# Recognizing a Mixed Surface on a Bacterial Phosphoesterase

The site considered here, on a bacterial phosphoesterase, sets exposed hydrophobic side chains among charged ones. A binder gains by shielding the former from water, but pays for any charge it buries without a partner. The candidate is a 67-residue minibinder. All structures and effects on binding described here are computed, not measured.

Target sequence: MRIAVLSDSHDHIANLHRAVQMANQHRAELLLHCGDLISSFMLPYLHAFQGPVHLVYGNNIGDQHLIATRCGAIFGNLHHHGCHHGTICLPALRIACHHYPAFARELACSGHFDLVCYGHDHLFHSEQIGDCLLVNPGELLGKDAAPTFALVDTEHKTVQRLAVGTQMLIDS

Starting binder sequence: MKEYYSRNGELFIVGPQGIPFTEEDLRSMIRSALRRSRDDPAEVDEMVAYFRANGYDEYADRLERER

Folding the sequences together gives this model.
Amino acid sequence: MRIAVLSDSHDHIANLHRAVQMANQHRAELLLHCGDLISSFMLPYLHAFQGPVHLVYGNNIGDQHLIATRCGAIFGNLHHHGCHHGTICLPALRIACHHYPAFARELACSGHFDLVCYGHDHLFHSEQIGDCLLVNPGELLGKDAAPTFALVDTEHKTVQRLAVGTQMLIDS
Amino acid sequence: MKEYYSRNGELFIVGPQGIPFTEEDLRSMIRSALRRSRDDPAEVDEMVAYFRANGYDEYADRLERER
């Protein structure tokens, strides 16, 4: 399965918009956002993904009421887990998403998951722990490093770091 | 020029890339951005630049006035 893993977009409209376009272009089948999306204004940009989207809160929480009422309703492909963590159970794939690195590492070490994704520290990280991939996609904000997301292939156990530039301001 | 349309009884504003959002979503984002601007003004700068580049000058002006 091809999975787009995003995190820490911090209301950066252009970078989120481009990352979702790239995820669609790469034919990702699932999109995970590991927290710090922030405002409900960003939900329509996630909704443009051609498949299911799963998201969690980070340490920067937008309007929880707007997010809770819009996800799964008007934005029907958006599945908000309602806290800073969640699990996705697929027939052949167990996925955990947790915003915080220390908890994500514990989940990856548990032996219960094939993929664990996290965020918070804005640092790209890819590691195999037993049979589990532990992935931080970096930040879409682009404050501490170039903005990136991850494309995970769970069949081949590969993680590709994809850079997101500012070209959206030119390609309008 | 902004355009409005209705979907399931809710009014939406059409963005320059055809991305729909509501006035309530915009107000929520602006409040959150202003709260954060004390610690990281660069995040608000990027948001203003995006709005101006995509024809959302009214929203950029609101952010600049209130930041």

In the starting model, binder Phe21, Leu26, Met29 and Phe51 gather around target Phe41. Binder Glu10, Glu24 and Asp25 form salt bridges with target Arg70, and binder Arg36 pairs with target Asp11. Every substitution is made in the binder and judged against the current lead, the best design up to that point.

## 1. Y56F

Y56F, compared with the starting design, is predicted to enhance affinity greatly. Neither tyrosine nor phenylalanine at this loop position makes steady contact with the target, yet the pose shifts. Binder Phe21 gains contact with target Tyr45, Ser28 settles against target Phe41, and Ser32 forms a hydrogen bond to target Asp11. Meanwhile, binder Gln17, Glu24 and Leu26 leave target His17, Leu66 and Phe41, respectively.

The benefit appears indirect, and the contacts do not reveal how removing a hydroxyl brings it about. This variant becomes the current lead.

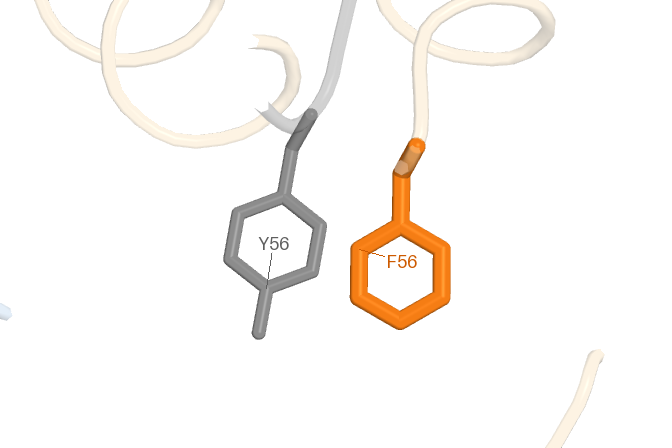
Y56F, with no target residue near enough to draw; in the close-ups, the old side chain is gray, the new one orange and target residues blue. Only one of the repeated predictions is pictured each time, with dashes for its possible hydrogen bonds; only those that persist from model to model count as bonds in the text.

## 2. Y50I

The Y50I variant's predicted affinity increases sharply. Tyr50, in the binder's second helix, rests against target Ile13 and hydrogen-bonds to target Tyr45. Isoleucine keeps the hydrophobic contact and gives up the bond. Elsewhere, binder Tyr5 reaches target Ile74, and Arg36 bonds to the backbone of target Asp11.

A more compact aliphatic group may fit Ile13 better and let the binder seat more closely. Y50I joins Y56F in the lead.

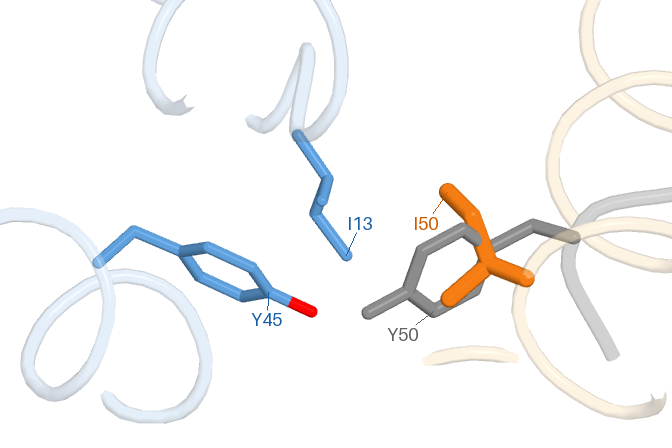
Y50I beside target Ile13 and Tyr45.

## 3. Q17R

With Q17R in place, the binder is expected to bind about as before. This loop position has had no steady target contact since the pose shifted, and arginine makes none either. The added charge presumably stays in water. The lead is unchanged.

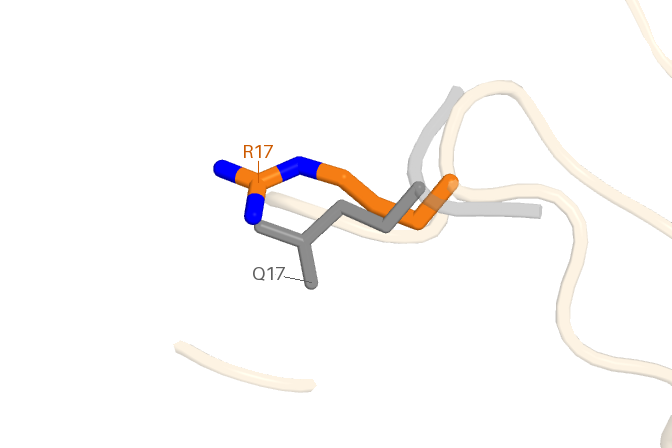
Q17R, with no target residue close enough to be drawn.

## 4. N54D

N54D yields a binder likely to be looser than the current lead. Asn54, in the second helix, only grazes target Tyr45, whereas aspartate hydrogen-bonds to it. However, binder Ile19 exchanges target Tyr45 for Ala48, and binder Pro20 exchanges target Pro44 for Ile74. Binder Tyr4 also replaces Tyr5 against Ile74.

The new bond may not repay the disturbed packing or the cost of partly desolvating a carboxylate. The substitution is not kept.

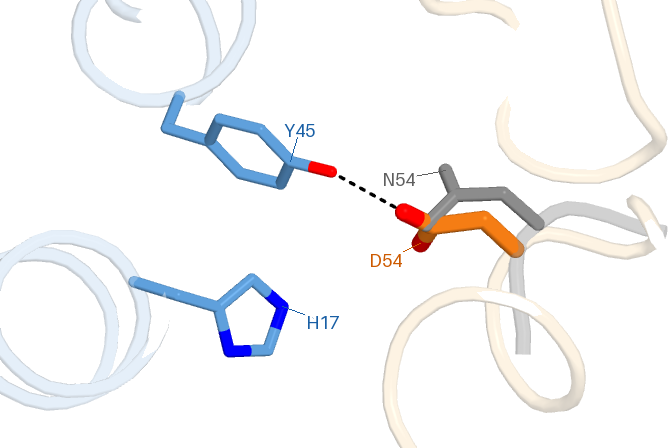
N54D near target His17 and Tyr45, with the old binder laid onto the new pose.

## 5. D25Q

D25Q is predicted to reduce affinity severely. Asp25, in the first helix, hydrogen-bonds to target Ser40, lies against Phe41 and forms a salt bridge with Arg70. The glutamine variant cannot be placed reliably on the target, so its contacts are unknown.

Glutamine is longer and neutral, which suggests that this junction depends on the charge and short reach of aspartate. The lead retains Asp25.

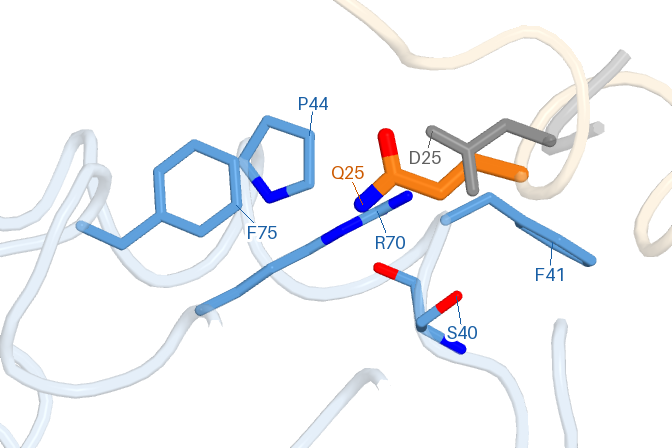
D25Q among target Ser40, Phe41, Pro44, Arg70 and Phe75, with the variant laid onto the earlier pose.

## 6. R7I and T22N

The R7I/T22N variant's computed affinity falls steeply. Both positions lie in loops. Arg7 leans on target Ile74, but isoleucine finds no lasting contact. Thr22 hydrogen-bonds to target Arg70, which asparagine scarcely reaches.

Losing a partner for Arg70 is a plausible cost, although the two effects cannot be separated here. Neither substitution is retained.

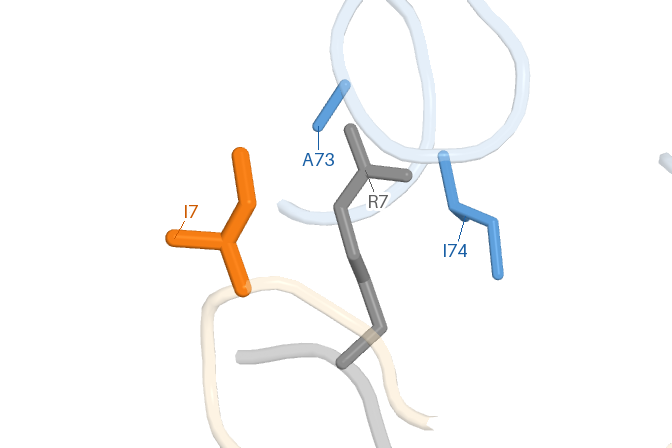
R7I near target Ala73 and Ile74.

## 7. R7E and Q17R

Once R7E and Q17R are introduced, the binder is expected to bind more tightly. Glu7 gives up the contact of Arg7 with target Ile74, and position 17 remains clear of the target. Binder Tyr4 takes over from Tyr5 against Ile74.

Because Q17R alone makes little difference, R7E is the likelier source of the gain, though the two could cooperate. Reversing the charge may suit the region around target Arg70, but no new salt bridge confirms this. The packing of Arg7 is evidently dispensable, which casts more suspicion on T22N in the previous variant. Both R7E and Q17R enter the lead.

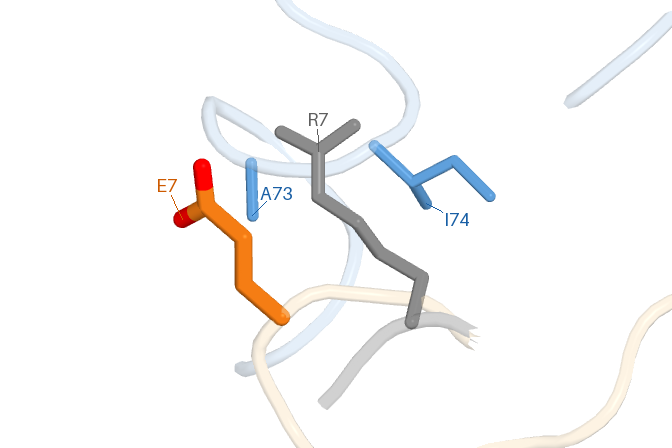
R7E near target Ala73 and Ile74.

## 8. S28V and E43I

S28V with E43I gives a binder likely to be far looser than the current lead. Ser28, in the first helix, sits against target Phe41, while Glu43, in the second, only brushes target His12. No dependable bound arrangement emerges for the variant.

Branched valine might crowd Phe41, or isoleucine might suit the polar surroundings of His12 poorly. The result does not distinguish these explanations, and both substitutions are dropped.

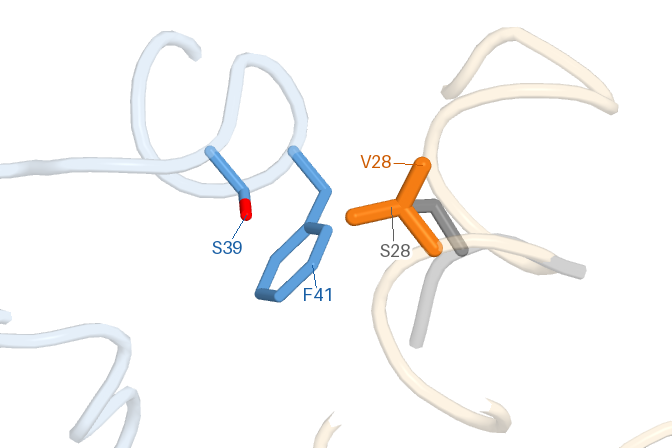
S28V beside target Ser39 and Phe41, with the variant laid onto the earlier pose.

## 9. R35E

R35E, relative to the current lead, is predicted to weaken binding greatly. Arg35, in the first helix, makes only marginal contact with target Asp11, and glutamate makes no steady contact at all.

So small a change in contact hardly explains the loss. Electrostatic forces act at a distance, however, and an attraction to Asp11 may have become a repulsion. Arg35 stays.

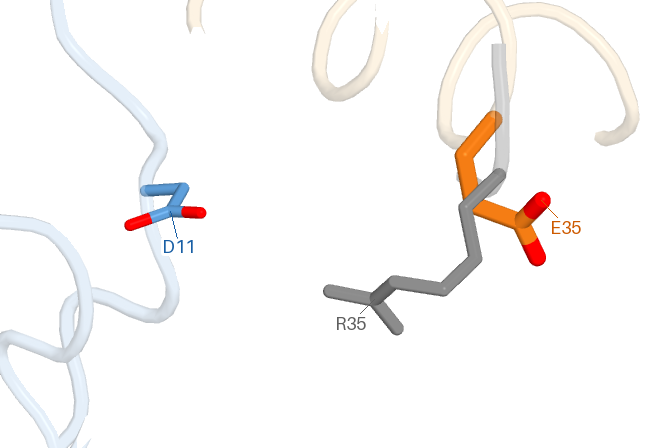
R35E near target Asp11.

## 10. D25A and A49Q

The D25A/A49Q variant's predicted affinity decreases greatly. Alanine removes the carboxylate that links position 25 to target Ser40 and Arg70, and offers less surface to Phe41. Ala49, in the second helix, has no steady target contact to lose. The variant's placement is too uncertain to interpret.

Together with D25Q, this implicates the loss of Asp25, although A49Q may contribute. The lead stands.

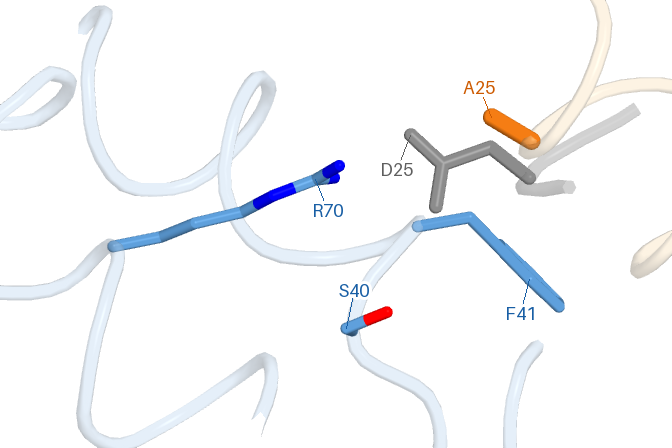
D25A with target Ser40, Phe41 and Arg70.

## 11. F12I and I19L

With F12I and I19L, the binder is expected to hold the target much more loosely. Phe12, on the second strand, covers target Arg70 and Ile74, whereas isoleucine keeps only a glancing contact with Ile74. At loop position 19, leucine meets target Pro44 and Tyr45 as isoleucine does.

The surrounding packing also changes. Binder Tyr4, Pro20 and Phe21 lose target Ile74, Pro44 and Phe41, respectively, while Phe21 gains Pro44 and Met29 gains Ile13. An aromatic face suits the flat guanidinium of arginine, so removing it may matter, but either substitution could cause the rearrangement. Neither is kept.

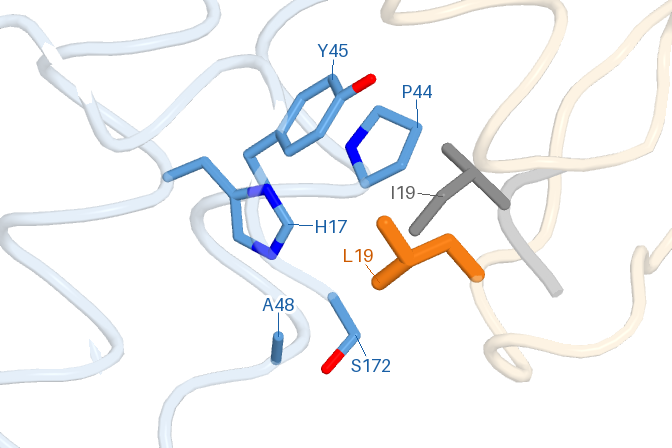
I19L with target His17, Pro44, Tyr45, Ala48 and Ser172.

## 12. E10Y

E10Y produces what is likely a much weaker binder. Glu10, on the second strand, forms a salt bridge with target Arg70. Tyrosine instead hydrogen-bonds to target His65 and lies against Leu66 and Thr69. Binder Thr22 also loses its bond to Arg70, Pro20 leaves target Pro44, and Tyr5 replaces Tyr4 at target Ile74.

The new peripheral contacts apparently cannot compensate for dismantling part of the network around Arg70. The lead keeps Glu10.

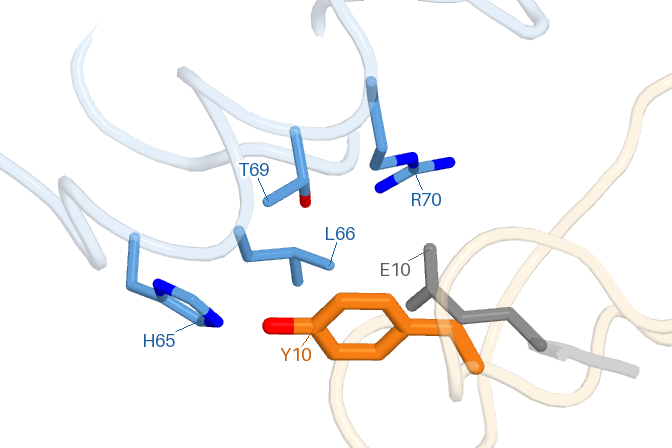
E10Y among target His65, Leu66, Thr69 and Arg70.

## 13. F12N and R36Q

F12N with R36Q is predicted to reduce affinity drastically. Asparagine removes the ring that covers target Arg70 and Ile74. Glutamine shortens and neutralizes Arg36, which extends from the first helix to rest on target Asp11 and bond to its backbone.

The variant has no well-defined binding mode. Since separate parts of the interface change together, either substitution could be responsible, and both are discarded.

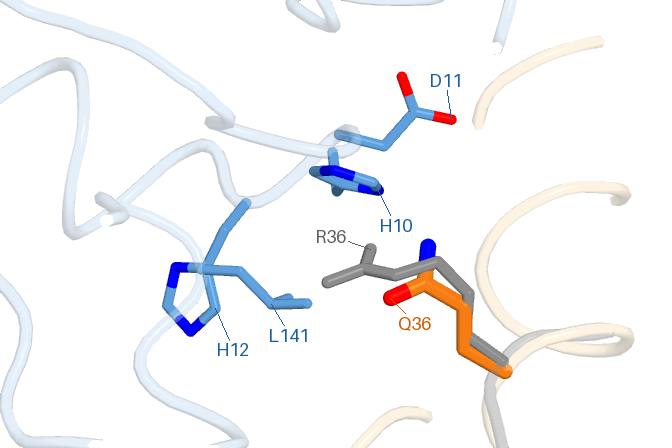
R36Q near target His10, Asp11, His12 and Leu141, with the variant laid onto the earlier pose.

## 14. S32T

The S32T variant's computed affinity drops markedly. Ser32, in the first helix, hydrogen-bonds to target Asp11 while touching Phe41. Threonine retains a hydroxyl, yet the complex can no longer be modelled with confidence.

The added methyl group may crowd Phe41 or turn the hydroxyl away from Asp11, and β-branching is also less favorable in a helix. Ser32 remains.

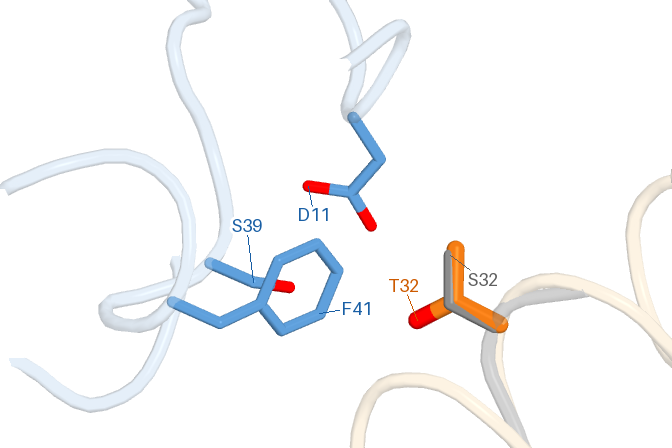
S32T with target Asp11, Ser39 and Phe41, the variant laid onto the earlier pose.

## 15. N8K and R36D

Once N8K and R36D are made, the binder is expected to bind far more loosely. Asn8, in a loop, just skims target Thr69, whereas Arg36 engages target Asp11 directly. The variant's position on the target is unresolved.

Aspartate cannot donate the hydrogen bond that arginine does and would probably repel Asp11. Lys8 might also be unwelcome near target Arg70. Neither effect is isolated, and the lead is unchanged.

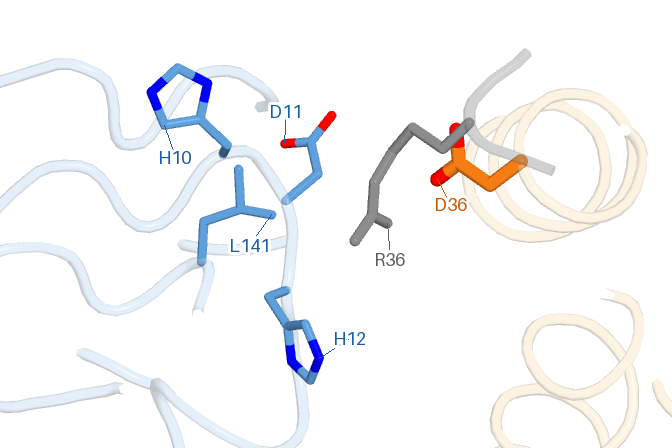
R36D near target His10, Asp11, His12 and Leu141.

## 16. F21M and I50V

F21M with I50V leaves the binder likely much looser than the current lead. Phe21, in a loop, contacts target Phe41 and Tyr45; methionine keeps both and adds Pro44. Valine, like isoleucine, meets target Ile13. At target Ile74, binder Tyr5 and Glu7 replace Tyr4.

These contacts do not explain the loss. A flexible methionine may fit the aromatic pair less well, or valine may be too small for Ile13. Neither substitution is adopted.

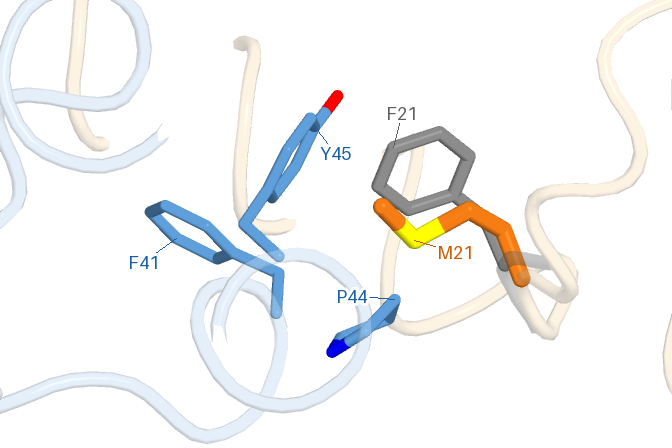
F21M with target Phe41, Pro44 and Tyr45.

## What the target favors

The best design overall is variant 7, carrying R7E, Q17R, Y50I and Y56F. It is predicted to bind far more tightly than the starting design, and its interface is modelled with confidence.

Final binder sequence: MKEYYSENGELFIVGPRGIPFTEEDLRSMIRSALRRSRDDPAEVDEMVAIFRANGFDEYADRLERER

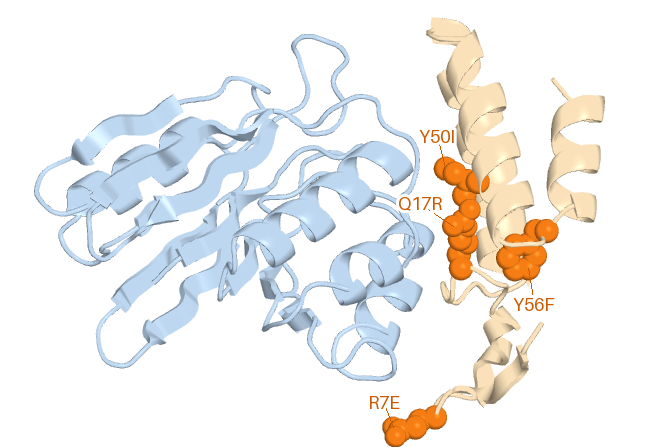
The final complex, with the target pale blue, the binder pale orange and the side chains that differ from the start as orange spheres.

The predictions favor close packing over the target's hydrophobic residues. Binder Phe21, Ser28, Met29 and Ser32 surround target Phe41, Ile19 and Pro20 cover target Pro44, and Tyr4 and Phe12 meet target Ile74. Met47 and Ile50 lie against target Ile13, with isoleucine preferred to tyrosine at position 50. Away from direct contact, Phe56 is favored, and probably Glu7.

The target's charges call for complementary partners. Target Arg70 is served by the carboxylates of binder Glu10 and Asp25, a hydrogen bond from Thr22 and the ring of Phe12. Target Asp11 is served by the small hydroxyl side chain of Ser32 and by Arg36, with Arg35 nearby. Binder Asp39 pairs with target Lys143, though its importance is untested.

Single substitutions support Glu10, Asp25, Ser32 and Arg35 most directly, while the case for Phe12, Phe21, Thr22, Ser28 and Arg36 rests on paired changes. The predictions disfavor removing acidic partners from Arg70, placing negative charge near Asp11, branching the side chain at position 32, and gaining a peripheral hydrogen bond at the expense of established packing.